Target, thioredoxin: MKIEIYGTGCAKCRKLYQMVTETVKEMGVQAEVVKIEDLQAMMDKGVMITPALFINGEAVSAGRVPKKEEIVRMIKGDDN

Starting antibody Fv: VH: QVQLQESGPGLVKPSQTLSLTCSFSGFSLSSSRAAVGWIRQPSGKGLEWLAYIYSNDNKDYNPSLKSRLTISKDTSKNQVSLKITSVTAADTAVYFCARVILKTFDYWGQGTLVTVSS VL: DIQMTQSTSSLSASVGDRVTITCRASQRINKWLAWYQQKPGKAVKLLIYYASLLESGVPSRFSGSGSGTDYTLTISSLQQEDFATYFCQQAFDVPATFGQGTKLEIK

Predicted structure:
Amino acid sequence: MKIEIYGTGCAKCRKLYQMVTETVKEMGVQAEVVKIEDLQAMMDKGVMITPALFINGEAVSAGRVPKKEEIVRMIKGDDN
Amino acid sequence: QVQLQESGPGLVKPSQTLSLTCSFSGFSLSSSRAAVGWIRQPSGKGLEWLAYIYSNDNKDYNPSLKSRLTISKDTSKNQVSLKITSVTAADTAVYFCARVILKTFDYWGQGTLVTVSS
Amino acid sequence: DIQMTQSTSSLSASVGDRVTITCRASQRINKWLAWYQQKPGKAVKLLIYYASLLESGVPSRFSGSGSGTDYTLTISSLQQEDFATYFCQQAFDVPATFGQGTKLEIK
């Protein structure tokens, strides 16, 4: 599983990275969690609003820090 | 040909609510990942950011004013509105709306002057 | 909040001069800095984004540089139409914050 967080490195971006990293660890999921702070990478991905969260290449949130329970559901892939 | 234009009341009395509208063309908030923001400038002074509204309806407010600010959008009309409650003379300024890409303001309106005076 | 400081509020120069305007952030902002030009009665114009990238349609005499906390806008050969006020703005975090402005006056 690859989880990508696009952002400038600001407070929301750091909070999201910390929450995702902790959630992945608590769930026992093997995931590569990466921060992407490069402008060209954001432009190439079509990211216009930060922070932006991607799970396995799919955009799951933008412009906010989701609640932990939302992050758990996004990682499980179980939205019913 | 991105264009934005502000409209507002010109004159507002203290304690009233200031209502501003931004009408824009050349982009849409329904299908784009852009945002619209409001910035103000008191006469002879610097620029103060007020709020963002994003295409996904998320919002950010300047924390120094957040209890008095409400931003909203009408995507079908290409309009964004800002309300400021309980105005004082300190709210006298030129008000700008602008398109926002990655927190940068790439296109601005001409601005509209709002004077708060009794 | 990230404070943006333009230490020079007013600057006089002659047509043809090289002009440099500085901007300092109260913390590192990872090149998320923009420069704007404001003229009376005109819409504010974006000149530079991401510290050094030139906005489309902006003359090549404008350039930006810097990293960390210290950033500069340079006009390599000042033209009469460059008489304006210049603002920096950090695009790193919310709230968005601007420098106080530097008014460029032609001698």

The site lay mostly on thioredoxin's loops. It combined a hydrophobic patch (L39, M42, V47, M48, I49), the stretch from T8 to K12, and a more polar edge at A62 and R64. Antibody residues are marked heavy or light, and unmarked residues belong to the target. Numbering is sequential along each chain. All structures and binding changes described here were predicted by computation rather than observed.

Initially, heavy L102 and I101 and light W32 and Y50 covered much of the patch, helped by heavy R33 and Y54. Light F92 lay along T8 to C10, heavy D60 paired with K12, and heavy N56 and N58 hydrogen-bonded to the A62 backbone. Each round mutated the baseline, meaning the best design so far.

In round 1, with light Y50→S/light F92→S, the complex was predicted to be less stable. Light Y50 had rested on L39, while light F92 had covered T8, G9 and C10 and hydrogen-bonded to T8 through its own backbone. The variant could not be placed reliably. Serines probably left too little packing surface, though neither mutation could be blamed individually.

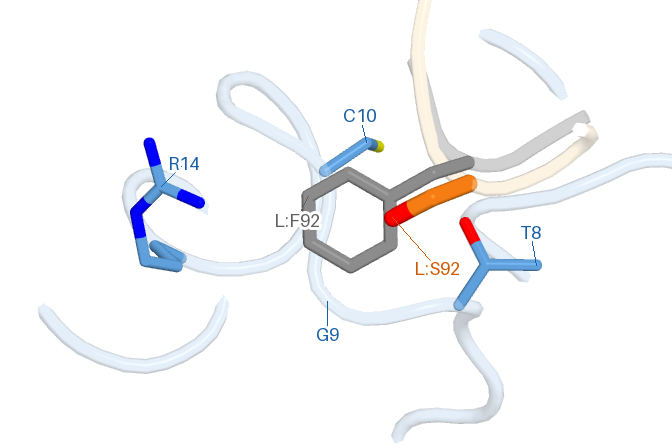
Light F92→S beside T8, G9, C10 and R14, with the old side chain gray, the new one orange and target residues blue. Only one of the repeated predictions is pictured each time, with dashes for its possible hydrogen bonds; the discussion ignores those that don't recur across predictions.

Round 2 assessed heavy N58→E/light F92→S, and this variant was modelled to bind less strongly than the baseline. It replaced the same light-chain ring, along with an asparagine that had bonded to the A62 backbone and leaned on R64. Glutamate near an arginine might look attractive, but no dependable structure showed such a pairing, and its own effect remained unknown.

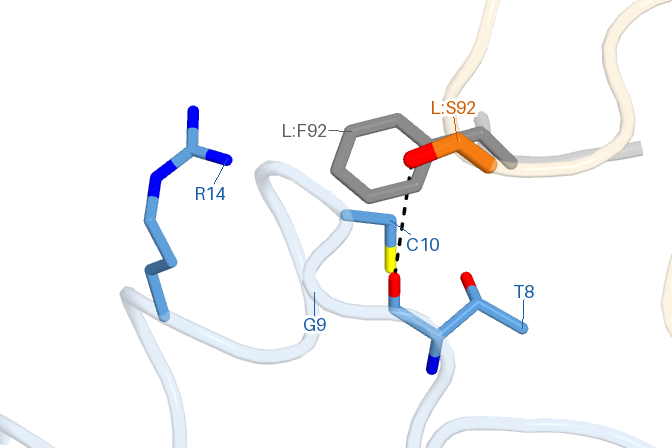
Light F92→S with T8, G9, C10 and R14 of the target.

The predicted outcome of light Y50→L, in round 3, was a destabilized complex. Tyrosine had packed against L39, and where the leucine variant sat was uncertain. Hydrophobicity alone was apparently insufficient, perhaps because the contact depended on the reach and flat face of a ring.

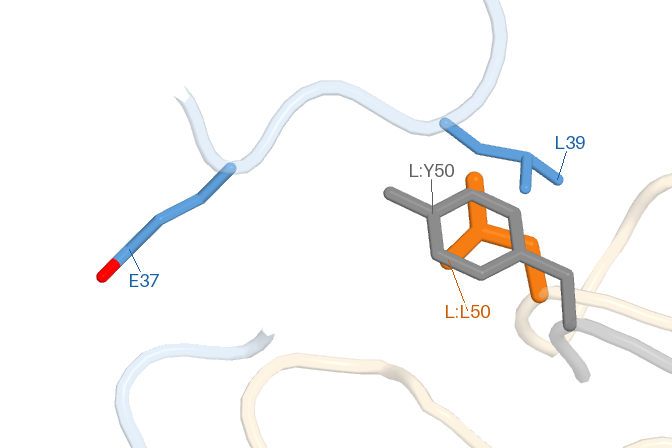
Light Y50→L near E37 and L39.

In round 4, light A91→G seemed to leave predicted affinity lower. Alanine had only grazed T8, and the variant had no trustworthy bound arrangement, so contacts explained little. Glycine may have loosened the loop carrying light F92.

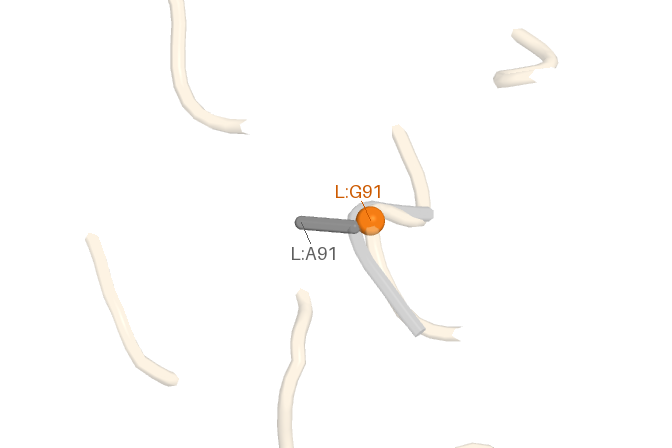
Light A91→G, with no target residue near enough to draw.

Heavy A34→Y, in round 5, weakened computed binding. The alanine had just brushed I49, and the variant's position on the target was unresolved. A faint contact need not mean spare room, and tyrosine may have crowded its own loop or the interface.

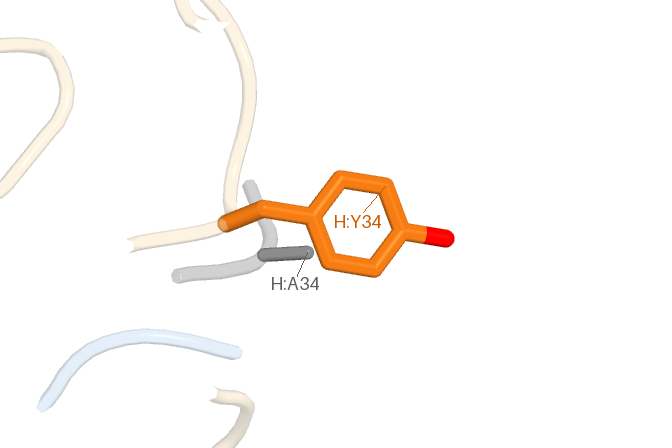
Heavy A34→Y, with no target residue within drawing distance.

Under heavy D60→E, in round 6, predicted binding was essentially unaffected. Both acids formed a salt bridge with K12, suggesting that the pairing tolerated an extra methylene. The starting design remained the baseline.

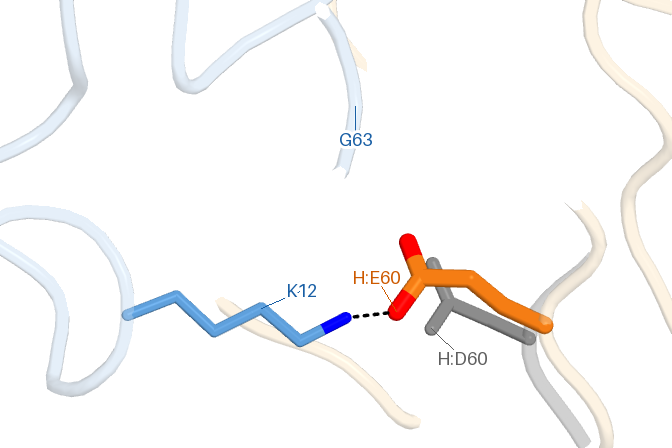
Heavy D60→E beside K12 and G63.

With heavy K103→R, in round 7, the complex was expected to be more stable, and this variant became the baseline. Lysine had hydrogen-bonded to T50, including its backbone. Arginine instead made only glancing contacts with T8, C10, K12, T50 and P51. Its broad guanidinium group may have suited the space between these target segments, but such faint contacts did not clearly account for the gain.

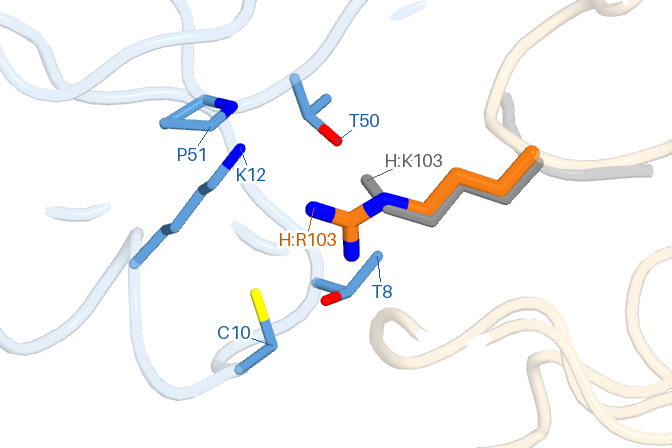
Heavy K103→R among T8, C10, K12, T50 and P51.

Round 8 assessed light F92→Y, which was predicted to bind less strongly than the baseline. Tyrosine kept the backbone hydrogen bond to T8 and the packing against T8 and G9. It added backbone bonds with G9 and C10, and both touched and hydrogen-bonded to E37, but no longer packed against C10. That loss, or the cost of stripping water from the hydroxyl, may have outweighed the new bonds.

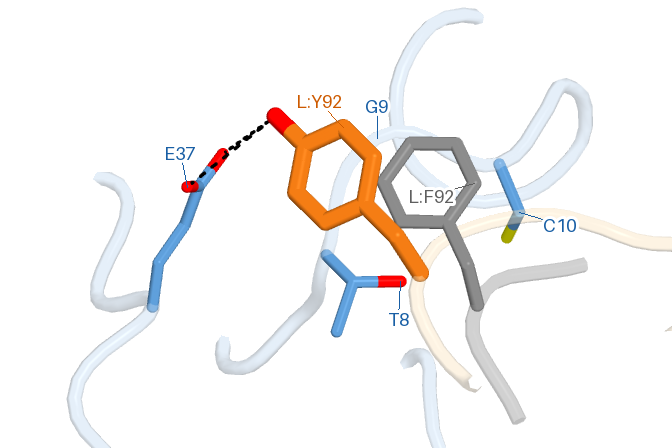
Light F92→Y with T8, G9, C10 and E37.

The computed outcome of light F92→P, in round 9, was a greatly destabilized complex, for which no reliable structure emerged. Proline removed the ring that had covered T8 to C10. It also restricts the backbone and lacks an amide hydrogen, so it could have disrupted the main-chain bond to T8.

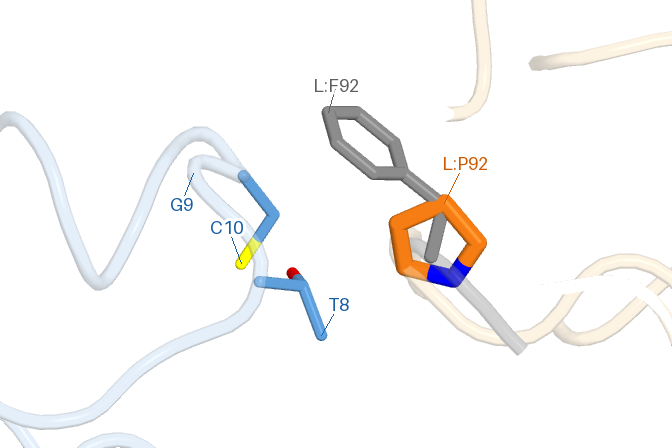
Light F92→P laid onto the earlier design's pose, beside T8, G9 and C10.

In round 10, light F92→Q appeared to leave modelled affinity lower. Glutamine retained the backbone bond to T8, added a bond to that residue's backbone, and still lay against T8 and G9. Elsewhere, heavy R103 gained hydrogen bonds to T8 and T50. However, light 92 lost its packing against C10, as did heavy L102 against V47. As with tyrosine, added polar bonds seemed a poor exchange for nonpolar fit.

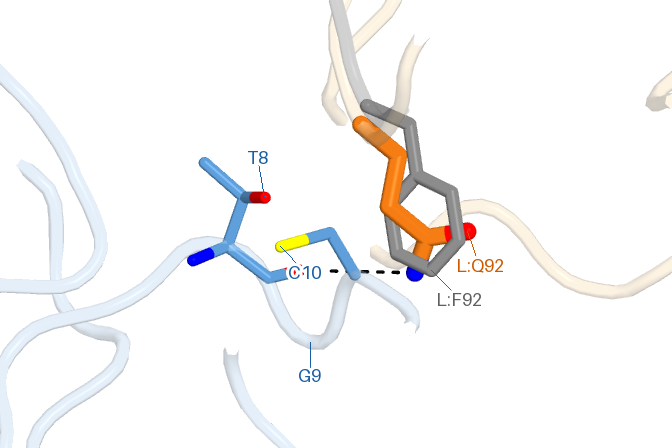
Light F92→Q next to T8, G9 and C10.

Heavy L102→T, in round 11, sharply weakened predicted binding. Leucine had nestled against M42, V47 and M48 while its backbone bonded to that of M48. The variant could not be positioned with confidence. Shorter, polar and branched near the backbone, threonine was probably a poor match for this greasy surface.

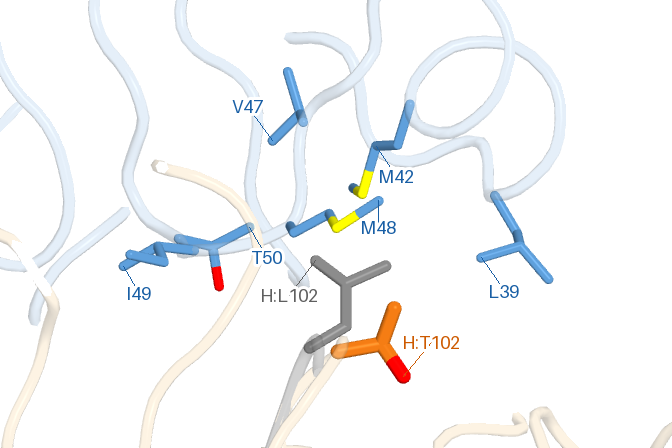
Heavy L102→T laid onto the earlier design's pose, with L39, M42 and V47 to T50.

Under heavy L102→F/light W32→L, in round 12, computed binding was far worse. The original residues had shared M42, with heavy L102 also reaching V47 and M48, and light W32 reaching T8 and L39. No convincing arrangement was found for the variant. Both replacements were hydrophobic, which suggested that shape mattered, although their effects could not be separated.

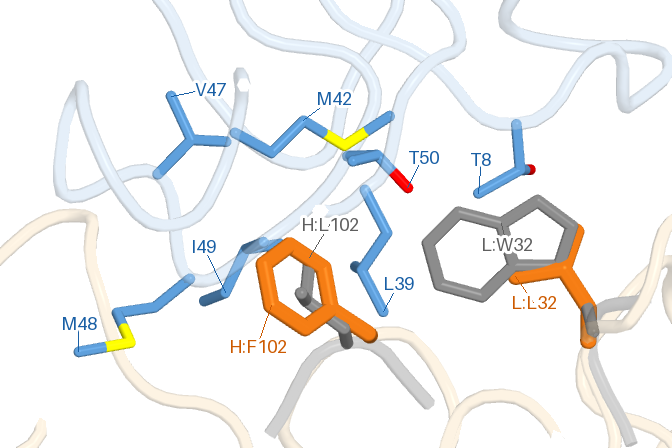
Heavy L102→F/light W32→L with T8, L39, M42 and V47 to T50.

With heavy N58→D/light D93→F, in round 13, the complex was predicted to be much less stable, and its geometry was uncertain. Aspartate lacks the amide with which heavy N58 presumably donated its hydrogen bond to A62. Phenylalanine brought a bulky ring to where light D93 had met C10. Either change, or both, could have been responsible.

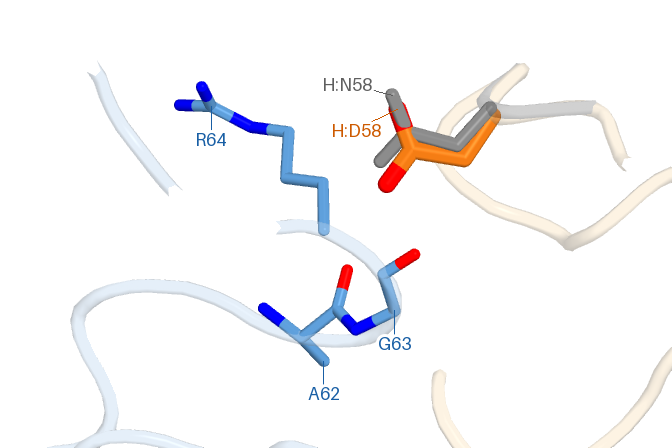
Heavy N58→D laid onto the earlier design's pose, near A62, G63 and R64.

Round 14 assessed light L53→E. The variant was modelled to bind more strongly and became the baseline, retaining heavy R103. Leucine and glutamate alike only skimmed L39, while elsewhere light D93 gained a hydrogen bond to the A11 backbone. A charged residue may have suited this peripheral position or subtly shifted the fit, but the local contacts offered no explanation.

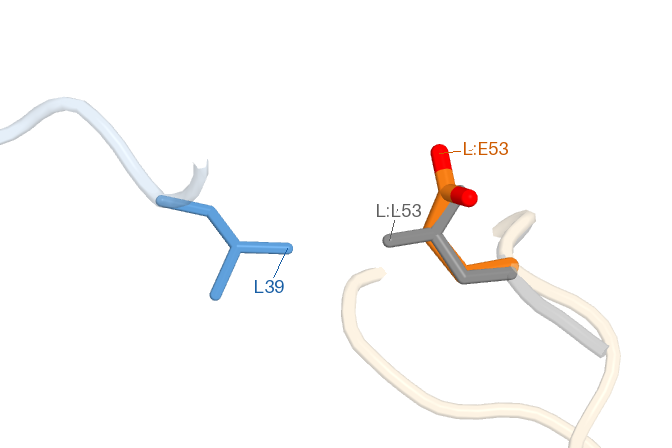
Light L53→E beside L39.

The predicted outcome of light N30→H, in round 15, was a complex of about the same stability, so the mutation was not kept. Asparagine had hydrogen-bonded to the T8 backbone, whereas histidine made no lasting contact. That bond apparently contributed little net benefit.

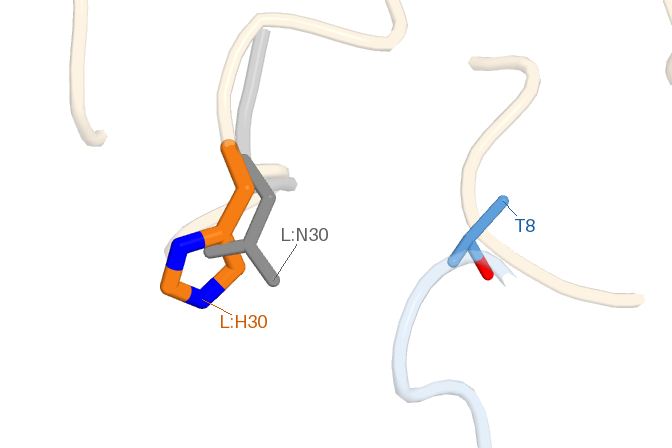
Light N30→H near T8.

In round 16, heavy A35→S/heavy I101→T seemed to leave predicted affinity higher, and both mutations were carried forward. Serine brushed I49, where alanine had made no persistent contact. Threonine only grazed M48, against which isoleucine had packed, and heavy L102 lost its packing against V47. This thinner packing did not explain the gain. The small hydroxyl-bearing residues may have favored a useful loop conformation, but neither was tested alone.

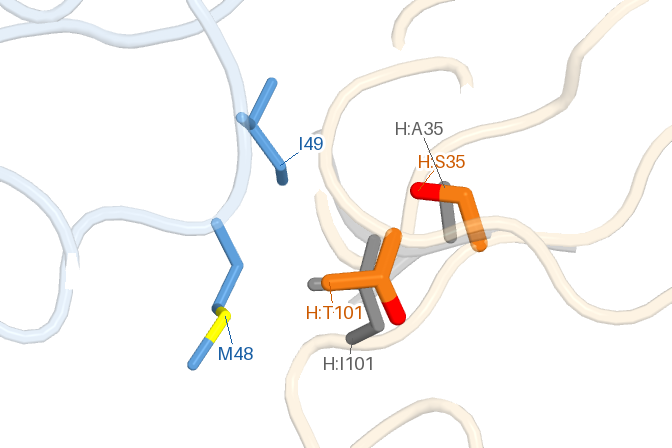
Heavy A35→S/heavy I101→T with M48 and I49.

The best design overall carried heavy A35→S/heavy I101→T/heavy K103→R/light L53→E. It was predicted to bind far better than the start, with moderate confidence in the modelled interface. In that structure, framework residue light Y49 also rested on L39, and heavy R33 still lay against M48 but no longer bonded to G46.

Final sequence: VH: QVQLQESGPGLVKPSQTLSLTCSFSGFSLSSSRASVGWIRQPSGKGLEWLAYIYSNDNKDYNPSLKSRLTISKDTSKNQVSLKITSVTAADTAVYFCARVTLRTFDYWGQGTLVTVSS VL: DIQMTQSTSSLSASVGDRVTITCRASQRINKWLAWYQQKPGKAVKLLIYYASELESGVPSRFSGSGSGTDYTLTISSLQQEDFATYFCQQAFDVPATFGQGTKLEIK

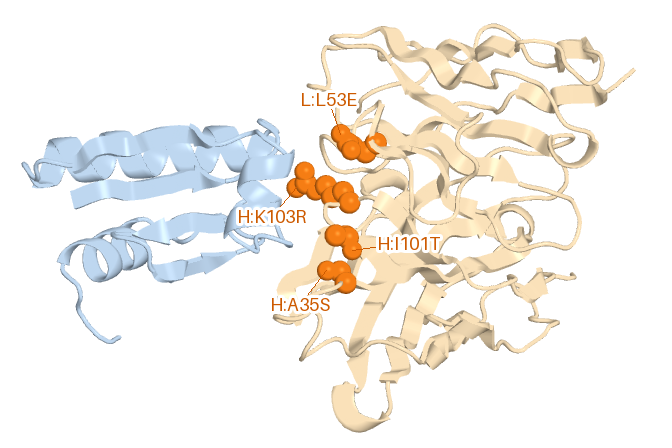
The whole final complex, with thioredoxin pale blue, the antibody pale orange and side chains that differ from the start as orange spheres.

Against this target, the predictions favored a closely fitted nonpolar core: leucine at heavy 102 against M42 and M48, phenylalanine at light 92 along T8 to C10, and tyrosine at light 50 on L39. Light W32 and heavy Y54 added aromatic packing, though the former was never changed alone and the latter never changed at all. Around the core, the favored designs kept an acid at heavy 60 for K12, asparagines at heavy 56 and 58 for the A62 backbone, and aspartate at light 93 beside C10 and A11.

The predicted gains came from residues that ended up touching the target only lightly: arginine at heavy 103, glutamate at light 53, and serine at heavy 35 together with threonine at heavy 101. The predictions argued against shrinking the core side chains or making them polar, even for extra hydrogen bonds, and against proline at light 92, glycine at light 91 or a bulky ring at heavy 34.